Antibody substitutions against the RNA polymerase subunit Rpo8

A tyrosine sits among the strands of Caldisphaera Rpo8, a subunit of DNA-directed RNA polymerase, in a site that mixes isoleucines with charged side chains. An antibody Fv modelled against this site was varied, with each mutant built on the best design so far, called the template. All structures and effects on binding were computed, and none was measured in an experiment. Numbering runs sequentially along each chain and follows no antibody scheme.

Target: MINIEAEVKEIIQSKLQGAKIVNASNGNTQIYFDLVQDMIKISEKDKIQIVIDENKPENLDIYDFCGHGYLVKPEEESRITILSLWGIIFQFEPPLGLKENTKYYLCLRKI

Starting antibody: VH: EVQLVQSGAEVKKPGESLKISCKGSGYSLTFNAIGWVRQMPGKGLEWMGFIKFLDLETNYAPSFQGQVTISADKSISTAYLQWSSLKASDTAMYYCARMPSKFTLLFFLSWGQGTLVTVSS VL: DIQMTQSPSSLSASVGDRVTITCRASQSINDWLAWYQQKPGKAPKLLIYAADYLKSGVPSRFSGSGSGTDFTLTISSLQPEDFATYYCQQYDSLPLTFGQGTKVEIK

Predicted starting complex, target first:
């Protein structure tokens, strides 16, 4: 189980399909992810938690969003983690150490 | 905030080479692009090109293709703009600016302070 | 290449005035337009992108409108710190191009 708490640094709005891009960090990890309408309500300087695990979280109702998906590319190739959850992309630097061909839950909440 | 800090002003002669830098601080530029913009004295803004930090892919404005080289060093969050042989007409302010790298969002979120390049005999 | 034409090239206004600056593209750029403010001796600053999205931290007296070829930047009540040169920029297609700028001066 990976648990990352970070601060929202920047939110960039797009007119296409209601998509936004979020940049968050905690000084050790940089997180860059797609935000689609109704996924989570956050603003700059809000704190968020991301939990990543092969196993389904027992307490799903505390999270604003949960997805289930795979690495897009080997971490050795990209030198980052790129996780796709039905086309919603989460990118992490440095790599989180996730395995290829393994399905991960990613859950996100405002804290 | 990501802050972009550019290298200091340069006074050069025609024919000399030059490499100026743009360093990001606050957090990594890996998920961004850096664009370069020229402003000639008393003139408007001209896009020169950009580099994506993730894969180091470059794109140049046609009028600058072959005239300058854009590069980056990801390990130190730094982009570069380089001339092999300066001309007097290269006298200008040069800005770097941070760009999103998703959804074809090719606009300039935040800007460095500028580097004045003066090329004269 | 898409040419961006701003009007007027300059204007004089007083504090409290409503100021309108226009930007016209030589072909449709949908909504892919940004506005920048540049004060003398300073770097440009992003105000608005995607025609009408206000950048975080920019005062609400700034607004953008338009789509296709005709775009407008409006300052509802001009403040002393708003005397600057304003640029539009299209990002519909490469090469990226700026308008020639509009200088807003004190009357």
């Amino acid at each position: 189980m990976i648990n990352i708490e970070a601060e929202v640094k920047e939110i960039i709005q797009s007119k296409l399909q209601g998509a936004k891009i979020v940049n968050a960090s905690n000084g050790n990890t940089q997180i860059y992810f797609d935000l689609v309408q109704d996924m989570i309500k956050i603003s700059e300087k809000d704190k968020i938690q991301i939990v990543i695990d092969e196993n389904k979280p027992e307490n799903l109702d505390i999270y604003d969003f949960c997805g289930h998906g795979y690495l897009v590319k080997p971490e050795e190739e990209s030198r980052i983690t790129i996780l796709s959850l039905w086309g919603i992309i989460f990118q992490f630097e440095p790599p989180l150490g996730l395995k290829e061909n393994t399905k991960y839950y990613l859950c996100l909440r405002k804290i | 905030e990501v802050q972009l800090v550019q290298s200091g002003a340069e006074v050069k002669k025609p024919g000399e080479s030059l490499k100026i830098s743009c360093k990001g601080s606050g957090y990594s530029l890996t998920f961004n692009a850096i664009g370069w913009v020229r402003q000639m004295p008393g003139k408007g803004l001209e896009w020169m090109g950009f580099i994506k930090f993730l894969d180091l892919e470059t794109n140049y404005a046609p009028s600058f293709q072959g005239q300058v080289t854009i590069s980056a060093d990801k390990s130190i969050s730094t982009a570069y703009l380089q001339w092999s042989s300066l001309k007097a007409s290269d006298t200008a302010m040069y800005y770097c600016a941070r760009m999103p790298s998703k959804f074809t969002l090719l606009f300039f979120l935040s800007w460095g302070q500028g580097t004045l390049v003066t090329v004269s005999s | 290449d898409i040419q961006m034409t701003q009007s007027p090239s300059s204007l004089s206004a007083s504090v409290g005035d409503r100021v309108t600056i226009t930007c016209r593209a030589s072909q449709s750029i949908n909504d892919w337009l940004a506005w920048y403010q540049q004060k003398p001796g300073k770097a440009p600053k992003l105000l608005i992108y995607a025609a009408d999205y206000l950048k975080s931290g920019v005062p609400s007296r700034f607004s953008g409108s338009g789509s296709g070829t005709d775009f407008t930047l409006t300052i509802s009540s001009l403040q002393p710190e708003d005397f600057a040169t304003y640029y539009c920029q299209q990002y519909d297609s490469l090469p990226l191009t700026f308008g020639q700028g509009t200088k807003v001066e004190i009357k």

The first mutant, heavy-chain F31G and N32D in CDR-H1, was predicted to bind far worse and could not be placed reliably on the target. Heavy-chain Phe31 had lain against target Gln30, Tyr32, Ile80, Gln91, Phe92 and Glu93, with a backbone hydrogen bond to Tyr32, whereas heavy-chain Asn32 only grazed that tyrosine. Losing so well surrounded a ring was the likelier cause, though the added charge may have contributed.

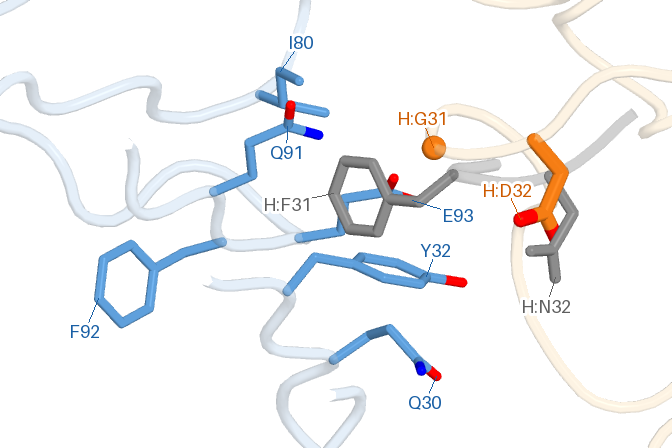
Heavy-chain F31G and N32D near target Gln30, Tyr32 and Glu93, with old side chains gray, new ones orange and target residues blue. Only one of the repeated predictions is pictured each time, with dashes for its possible hydrogen bonds; the text counts only contacts that most of the models share.

Light-chain A50D and Y53Q in CDR-L2 were also predicted to bind far worse, again without a dependable model of the complex. Light-chain Ala50 had touched target Lys15 and hydrogen-bonded to it through the backbone, while light-chain Tyr53 rested against target Gln13 and Lys15. An aspartate might have paired with the lysine, but close packing here may have mattered more than charge.

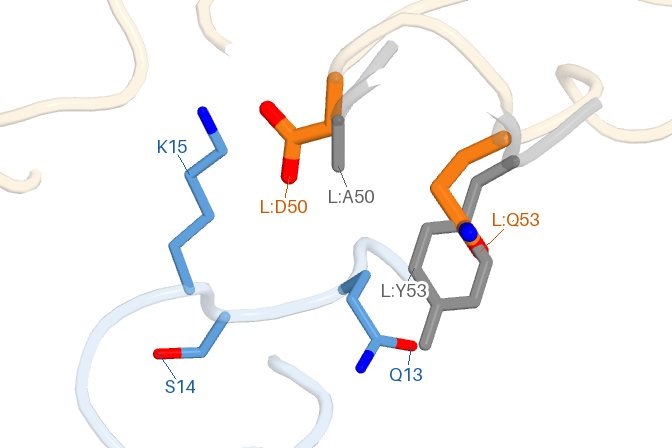
Light-chain A50D and Y53Q beside target Gln13, Ser14 and Lys15.

With light-chain K55W alone, the antibody was predicted to bind better, and this mutant became the template. The CDR-L2 lysine had barely reached target Glu10, whereas tryptophan packed against both Glu10 and Ile12. Covering the isoleucine with a broad ring was probably worth more than a loose attraction between opposite charges.

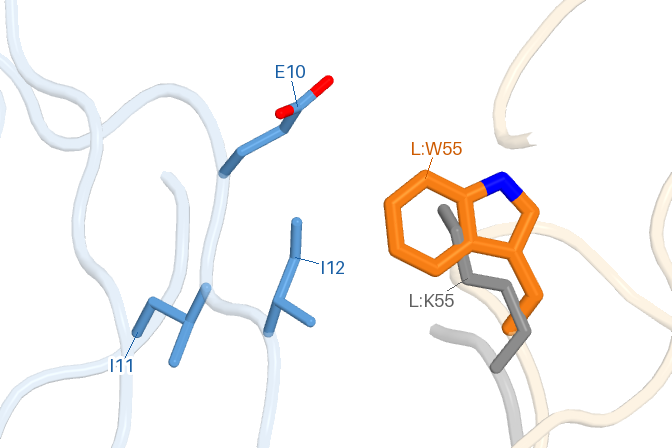
Light-chain K55W beside target Glu10, Ile11 and Ile12.

Heavy-chain N32R and R98D with light-chain S56D gave a mutant predicted to bind far worse. Heavy-chain Arg32 took over the salt bridge to target Glu10 and hydrogen-bonded to target Tyr32, while Asp98 in CDR-H3 made no lasting contact. Light-chain Ser56 had hydrogen-bonded to target Glu44, and its replacement set two negative charges close together. Light-chain Asp31 also lost its salt bridge to target Lys15. Repulsion and rearrangement plausibly outweighed the new contacts.

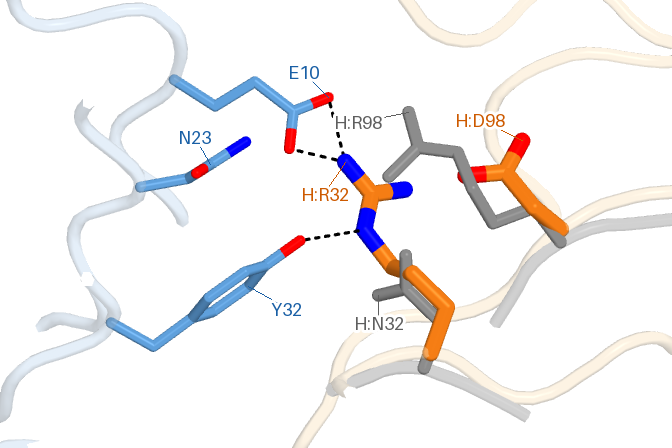
Heavy-chain N32R and R98D near target Glu10, Asn23 and Tyr32.

The CDR-H3 mutant carrying heavy-chain S101R, K102W and L105I was predicted to bind far worse, and no credible binding arrangement emerged. Heavy-chain Lys102 had packed against target Ile21 and Tyr32, formed a salt bridge with Asp34 and hydrogen-bonded to Gln91. Heavy-chain Ser101 had skimmed target Tyr32, and Leu105 had touched target Ser14. Two much larger neighboring side chains may have crowded the loop.

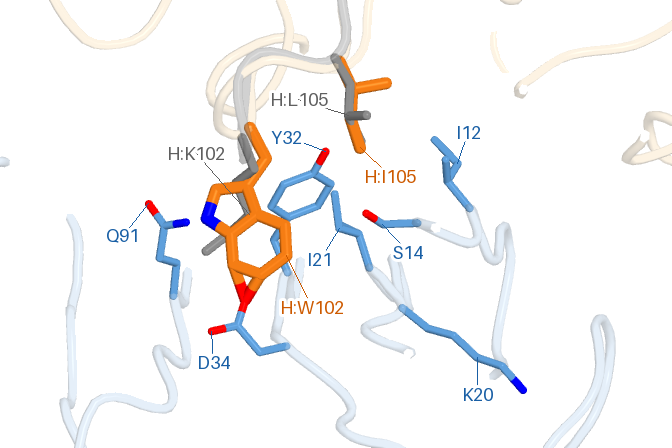
Heavy-chain K102W and L105I near target Ser14, Ile21, Tyr32 and Asp34.

Combining heavy-chain T30F and F103Y with light-chain D31W was predicted to make binding worse. Heavy-chain Phe30 reached target Ile80 but gave up the threonine's hydrogen bond to target Glu93. Heavy-chain Tyr103 stayed on target Ile21 and gained a hydrogen bond to Asp34. Light-chain Trp31 lay against target Lys15 and Leu16 without the former salt bridge, and neighboring contacts to Lys15 fell away. The added aromatic surface apparently did not repay these losses.

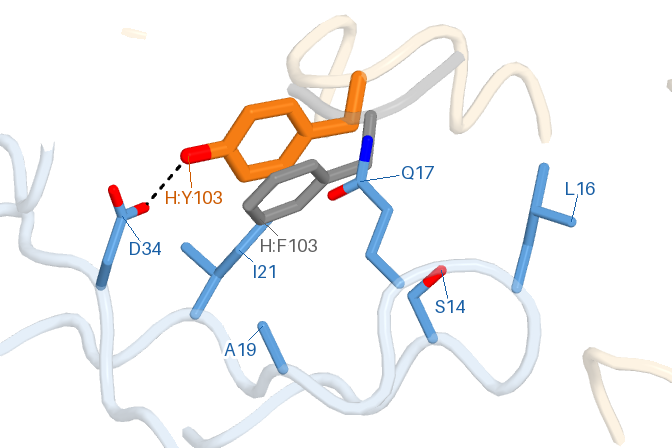
Heavy-chain F103Y near target Ser14, Ile21 and Asp34.

Heavy-chain T30P, L54I and F103T together were predicted to bind far worse. Heavy-chain Ile54 in CDR-H2 kept the contact with target Ile80, while Thr103 no longer reached target Ser14 or Ile21. Heavy-chain Pro30 still touched target Glu93 but could not hydrogen-bond to it, and nearby Ser28 lost its bonds to target Gln30 and Glu93. Proline may have distorted CDR-H1, although it was not tested alone.

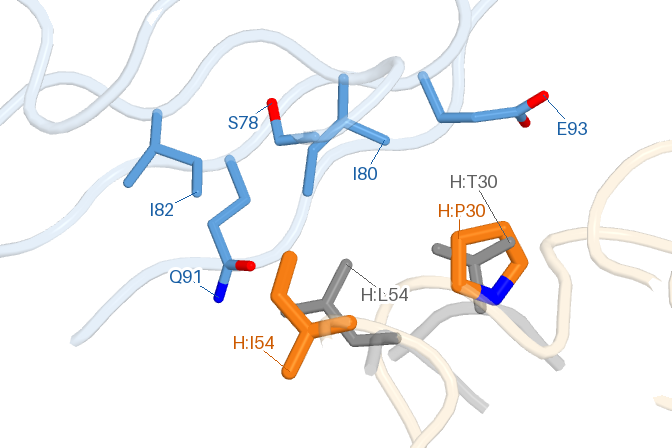
Heavy-chain L54I and T30P near target Ile80, Gln91 and Glu93.

Heavy-chain Y27S and K102D with light-chain W32D left predicted binding about the same, and the template was kept. Heavy-chain Tyr27 had covered target Lys9, Asn23 and Gln30, whereas serine barely met Gln30. Heavy-chain Asp102 retained only the contact with target Ile21, and light-chain Asp32 lost the tryptophan's packing against target Lys15 and Leu16. Shedding so much at no evident cost suggested that these contacts contributed little, or that the effects offset one another.

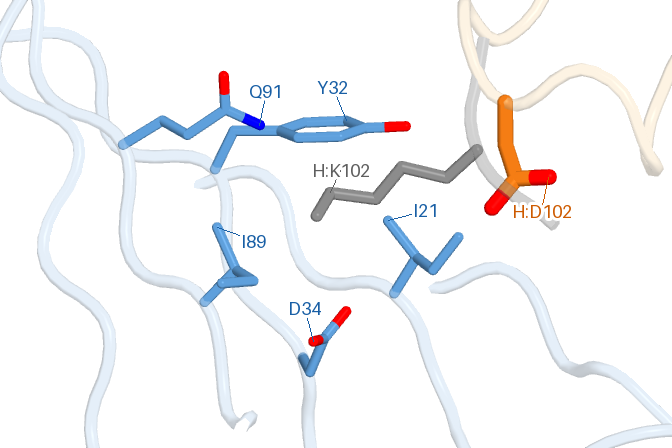
Heavy-chain K102D near target Ile21, Tyr32, Asp34 and Gln91.

A mutant with heavy-chain Y27Q, L54M and K102E was predicted to bind better and became the template. Heavy-chain Gln27 exchanged the tyrosine's packing for a hydrogen bond to target Ser25, and Met54 remained against target Ile80. Heavy-chain Glu102 kept contact with target Ile21 but replaced the salt bridge to Asp34 with a close like charge. The new hydrogen bond or the flexible methionine may have helped, but the contacts did not clearly explain the gain.

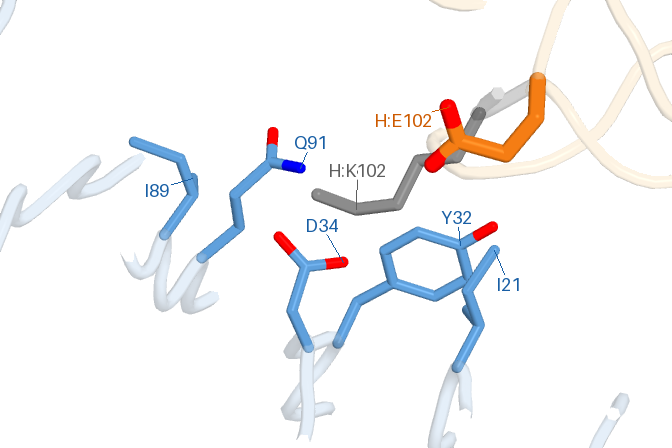
Heavy-chain K102E near target Ile21, Tyr32, Asp34 and Gln91.

Heavy-chain F103D with light-chain W32Y was predicted to bind better, and both substitutions were carried forward. In the template, heavy-chain Phe103 already lacked a stable contact, and aspartate made none either. Light-chain Trp32 in CDR-L1 had touched target Leu16, which tyrosine did not, and heavy-chain Phe31 lost contact with target Ile80. These changes offered no direct explanation for the improvement.

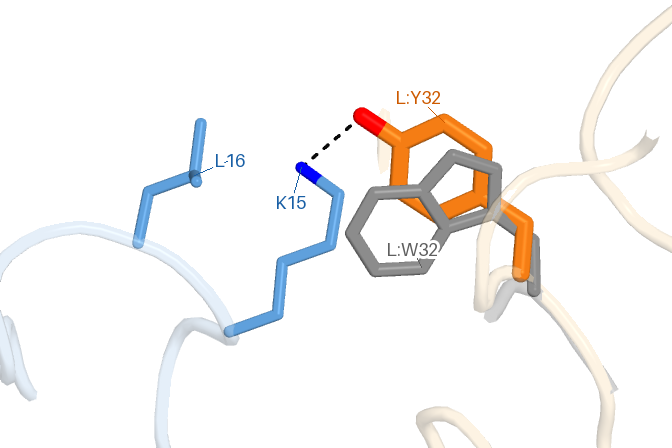
Light-chain W32Y beside target Lys15 and Leu16.

For heavy-chain P100L and L109F with light-chain Y32F, the prediction was far worse binding. Both CDR-H3 positions stayed against target Ile12, with heavy-chain Leu100 also reaching Ile21, and light-chain Phe32 touched target Leu16. However, light-chain Trp55 lost its contact with target Glu10. Extra bulk around target Ile12 may have disturbed the fit, or the loop may have needed proline's rigidity.

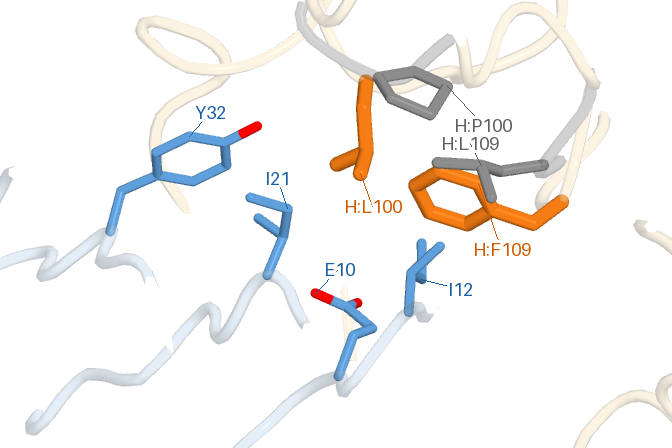
Heavy-chain P100L and L109F near target Glu10, Ile12 and Ile21.

The mutant bearing heavy-chain F31S, L105F and F107I was predicted to bind far worse and found no convincing position on the target. Serine removed the ring that had lain against target Gln30, Tyr32, Gln91 and Glu93. Heavy-chain Leu105 had packed on target Ile12, which Phe107 only brushed. The result echoed the glycine mutant, although the CDR-H3 substitutions could have shared the blame.

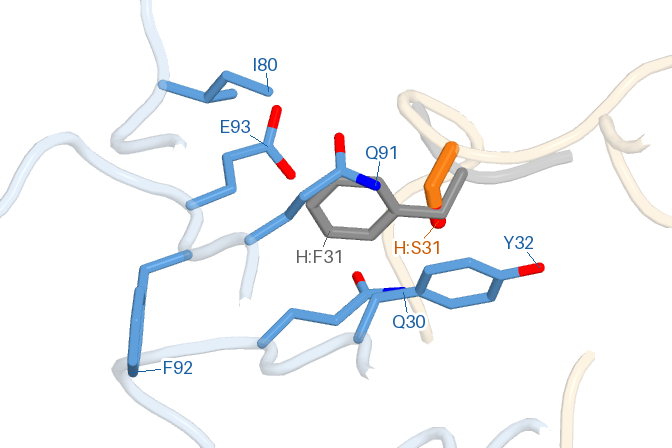
Heavy-chain F31S, laid onto the earlier design's pose, near target Gln30, Tyr32, Gln91 and Glu93.

Threonines introduced by heavy-chain R98T and L109T and light-chain A50T were predicted to make binding far worse. None held a lasting contact, so the salt bridge from heavy-chain Arg98 to target Glu10 disappeared, as did the packing of Leu109 on target Ile12. The antibody shifted, and light-chain Tyr53 left target Lys15. Threonine was probably too short to stand in for either heavy-chain residue.

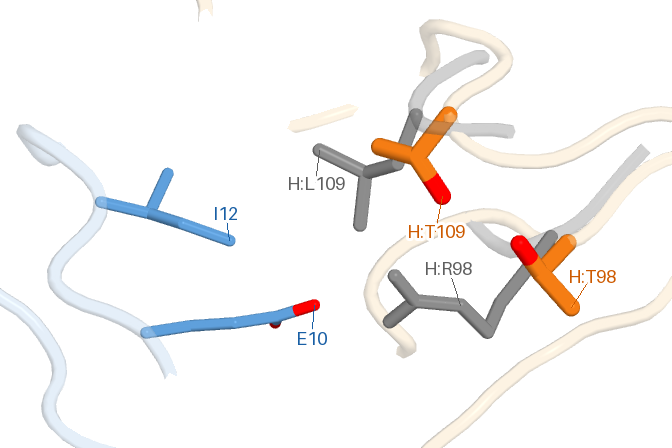
Heavy-chain L109T and R98T beside target Glu10 and Ile12.

Heavy-chain F31Y paired with light-chain S56N was predicted to bind far worse. Heavy-chain Tyr31 kept contact with target Gln30, Tyr32 and Gln91 but lost Glu93. Light-chain Asn56 preserved the hydrogen bond to target Glu44 and added packing against it. The extra hydroxyl may have fitted poorly, but such modest contact changes did not account for the size of the loss.

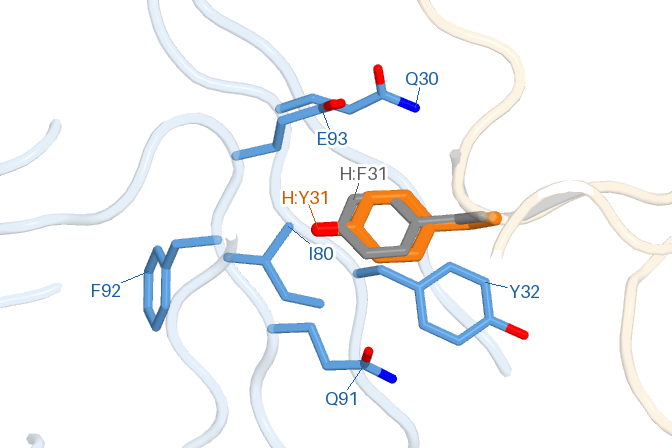
Heavy-chain F31Y near target Gln30, Tyr32, Gln91 and Glu93.

Heavy-chain E102Y and the light-chain reversion W55K were predicted to bind far worse. In this template, heavy-chain Glu102 had packed against target Ile21 and Tyr32 and hydrogen-bonded to the latter, while tyrosine kept only Ile21. Light-chain Lys55 once more barely reached target Glu10, and both it and heavy-chain Pro100 lacked contact with target Ile12. This agreed with the earlier benefit of tryptophan, though the substitution at heavy-chain 102 may also have hurt.

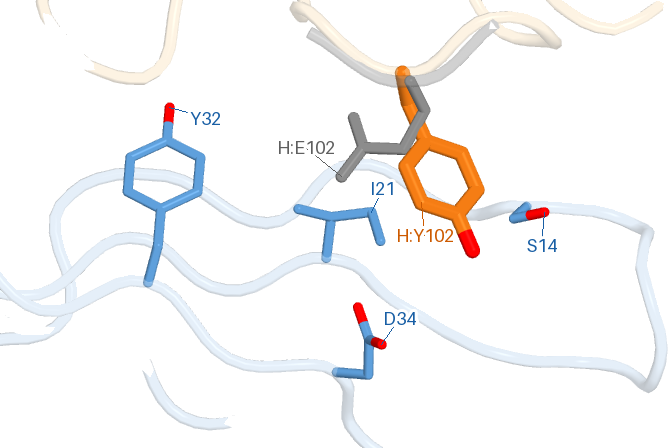
Heavy-chain E102Y near target Ile21, Tyr32 and Asp34.

The best design carried heavy-chain Y27Q, L54M, K102E and F103D with light-chain W32Y and K55W. It was predicted to bind far better than the starting antibody, and its interface was modelled with confidence.

Final antibody: VH: EVQLVQSGAEVKKPGESLKISCKGSGQSLTFNAIGWVRQMPGKGLEWMGFIKFMDLETNYAPSFQGQVTISADKSISTAYLQWSSLKASDTAMYYCARMPSEDTLLFFLSWGQGTLVTVSS VL: DIQMTQSPSSLSASVGDRVTITCRASQSINDYLAWYQQKPGKAPKLLIYAADYLWSGVPSRFSGSGSGTDFTLTISSLQPEDFATYYCQQYDSLPLTFGQGTKVEIK

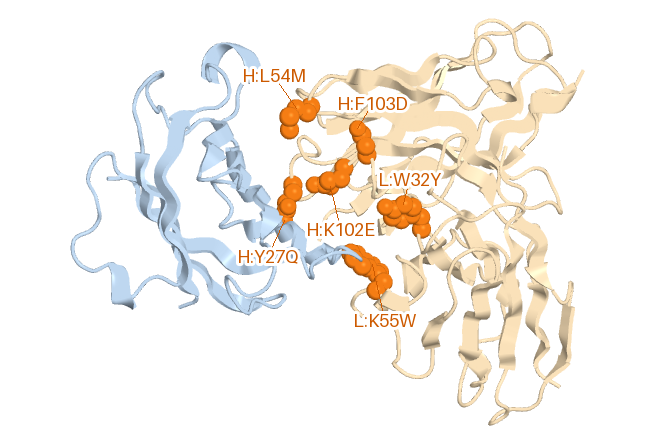
The final complex, with the target pale blue, the antibody pale orange and side chains that differ from the start as orange spheres.

The predictions favored a binder that enclosed target Ile12 with heavy-chain Pro100, Leu105 and Leu109 and light-chain Tyr49 and Trp55. Only that tryptophan's benefit was isolated, so the other preferences were inferred from combined substitutions. Beside target Tyr32, they favored phenylalanine at heavy-chain 31, since every mutant replacing it fared far worse, even with tyrosine. Polar support came from heavy-chain Ser28 and Thr30 at target Glu93, heavy-chain Arg98 at target Glu10 and light-chain Ser56 at target Glu44. Light-chain Tyr53 covered target Gln13 and Lys15, and an aliphatic side chain at heavy-chain 54 met target Ile80.

Heavy-chain 27, 102 and 103 and light-chain 32 allowed more variety, and a salt bridge to target Asp34 appeared dispensable. The predictions argued against aromatic residues at heavy-chain 102, an acid facing target Glu44, removing the hydroxyl at heavy-chain 30 or the arginine at 98, and either enlarging or shortening the CDR-H3 side chains around target Ile12.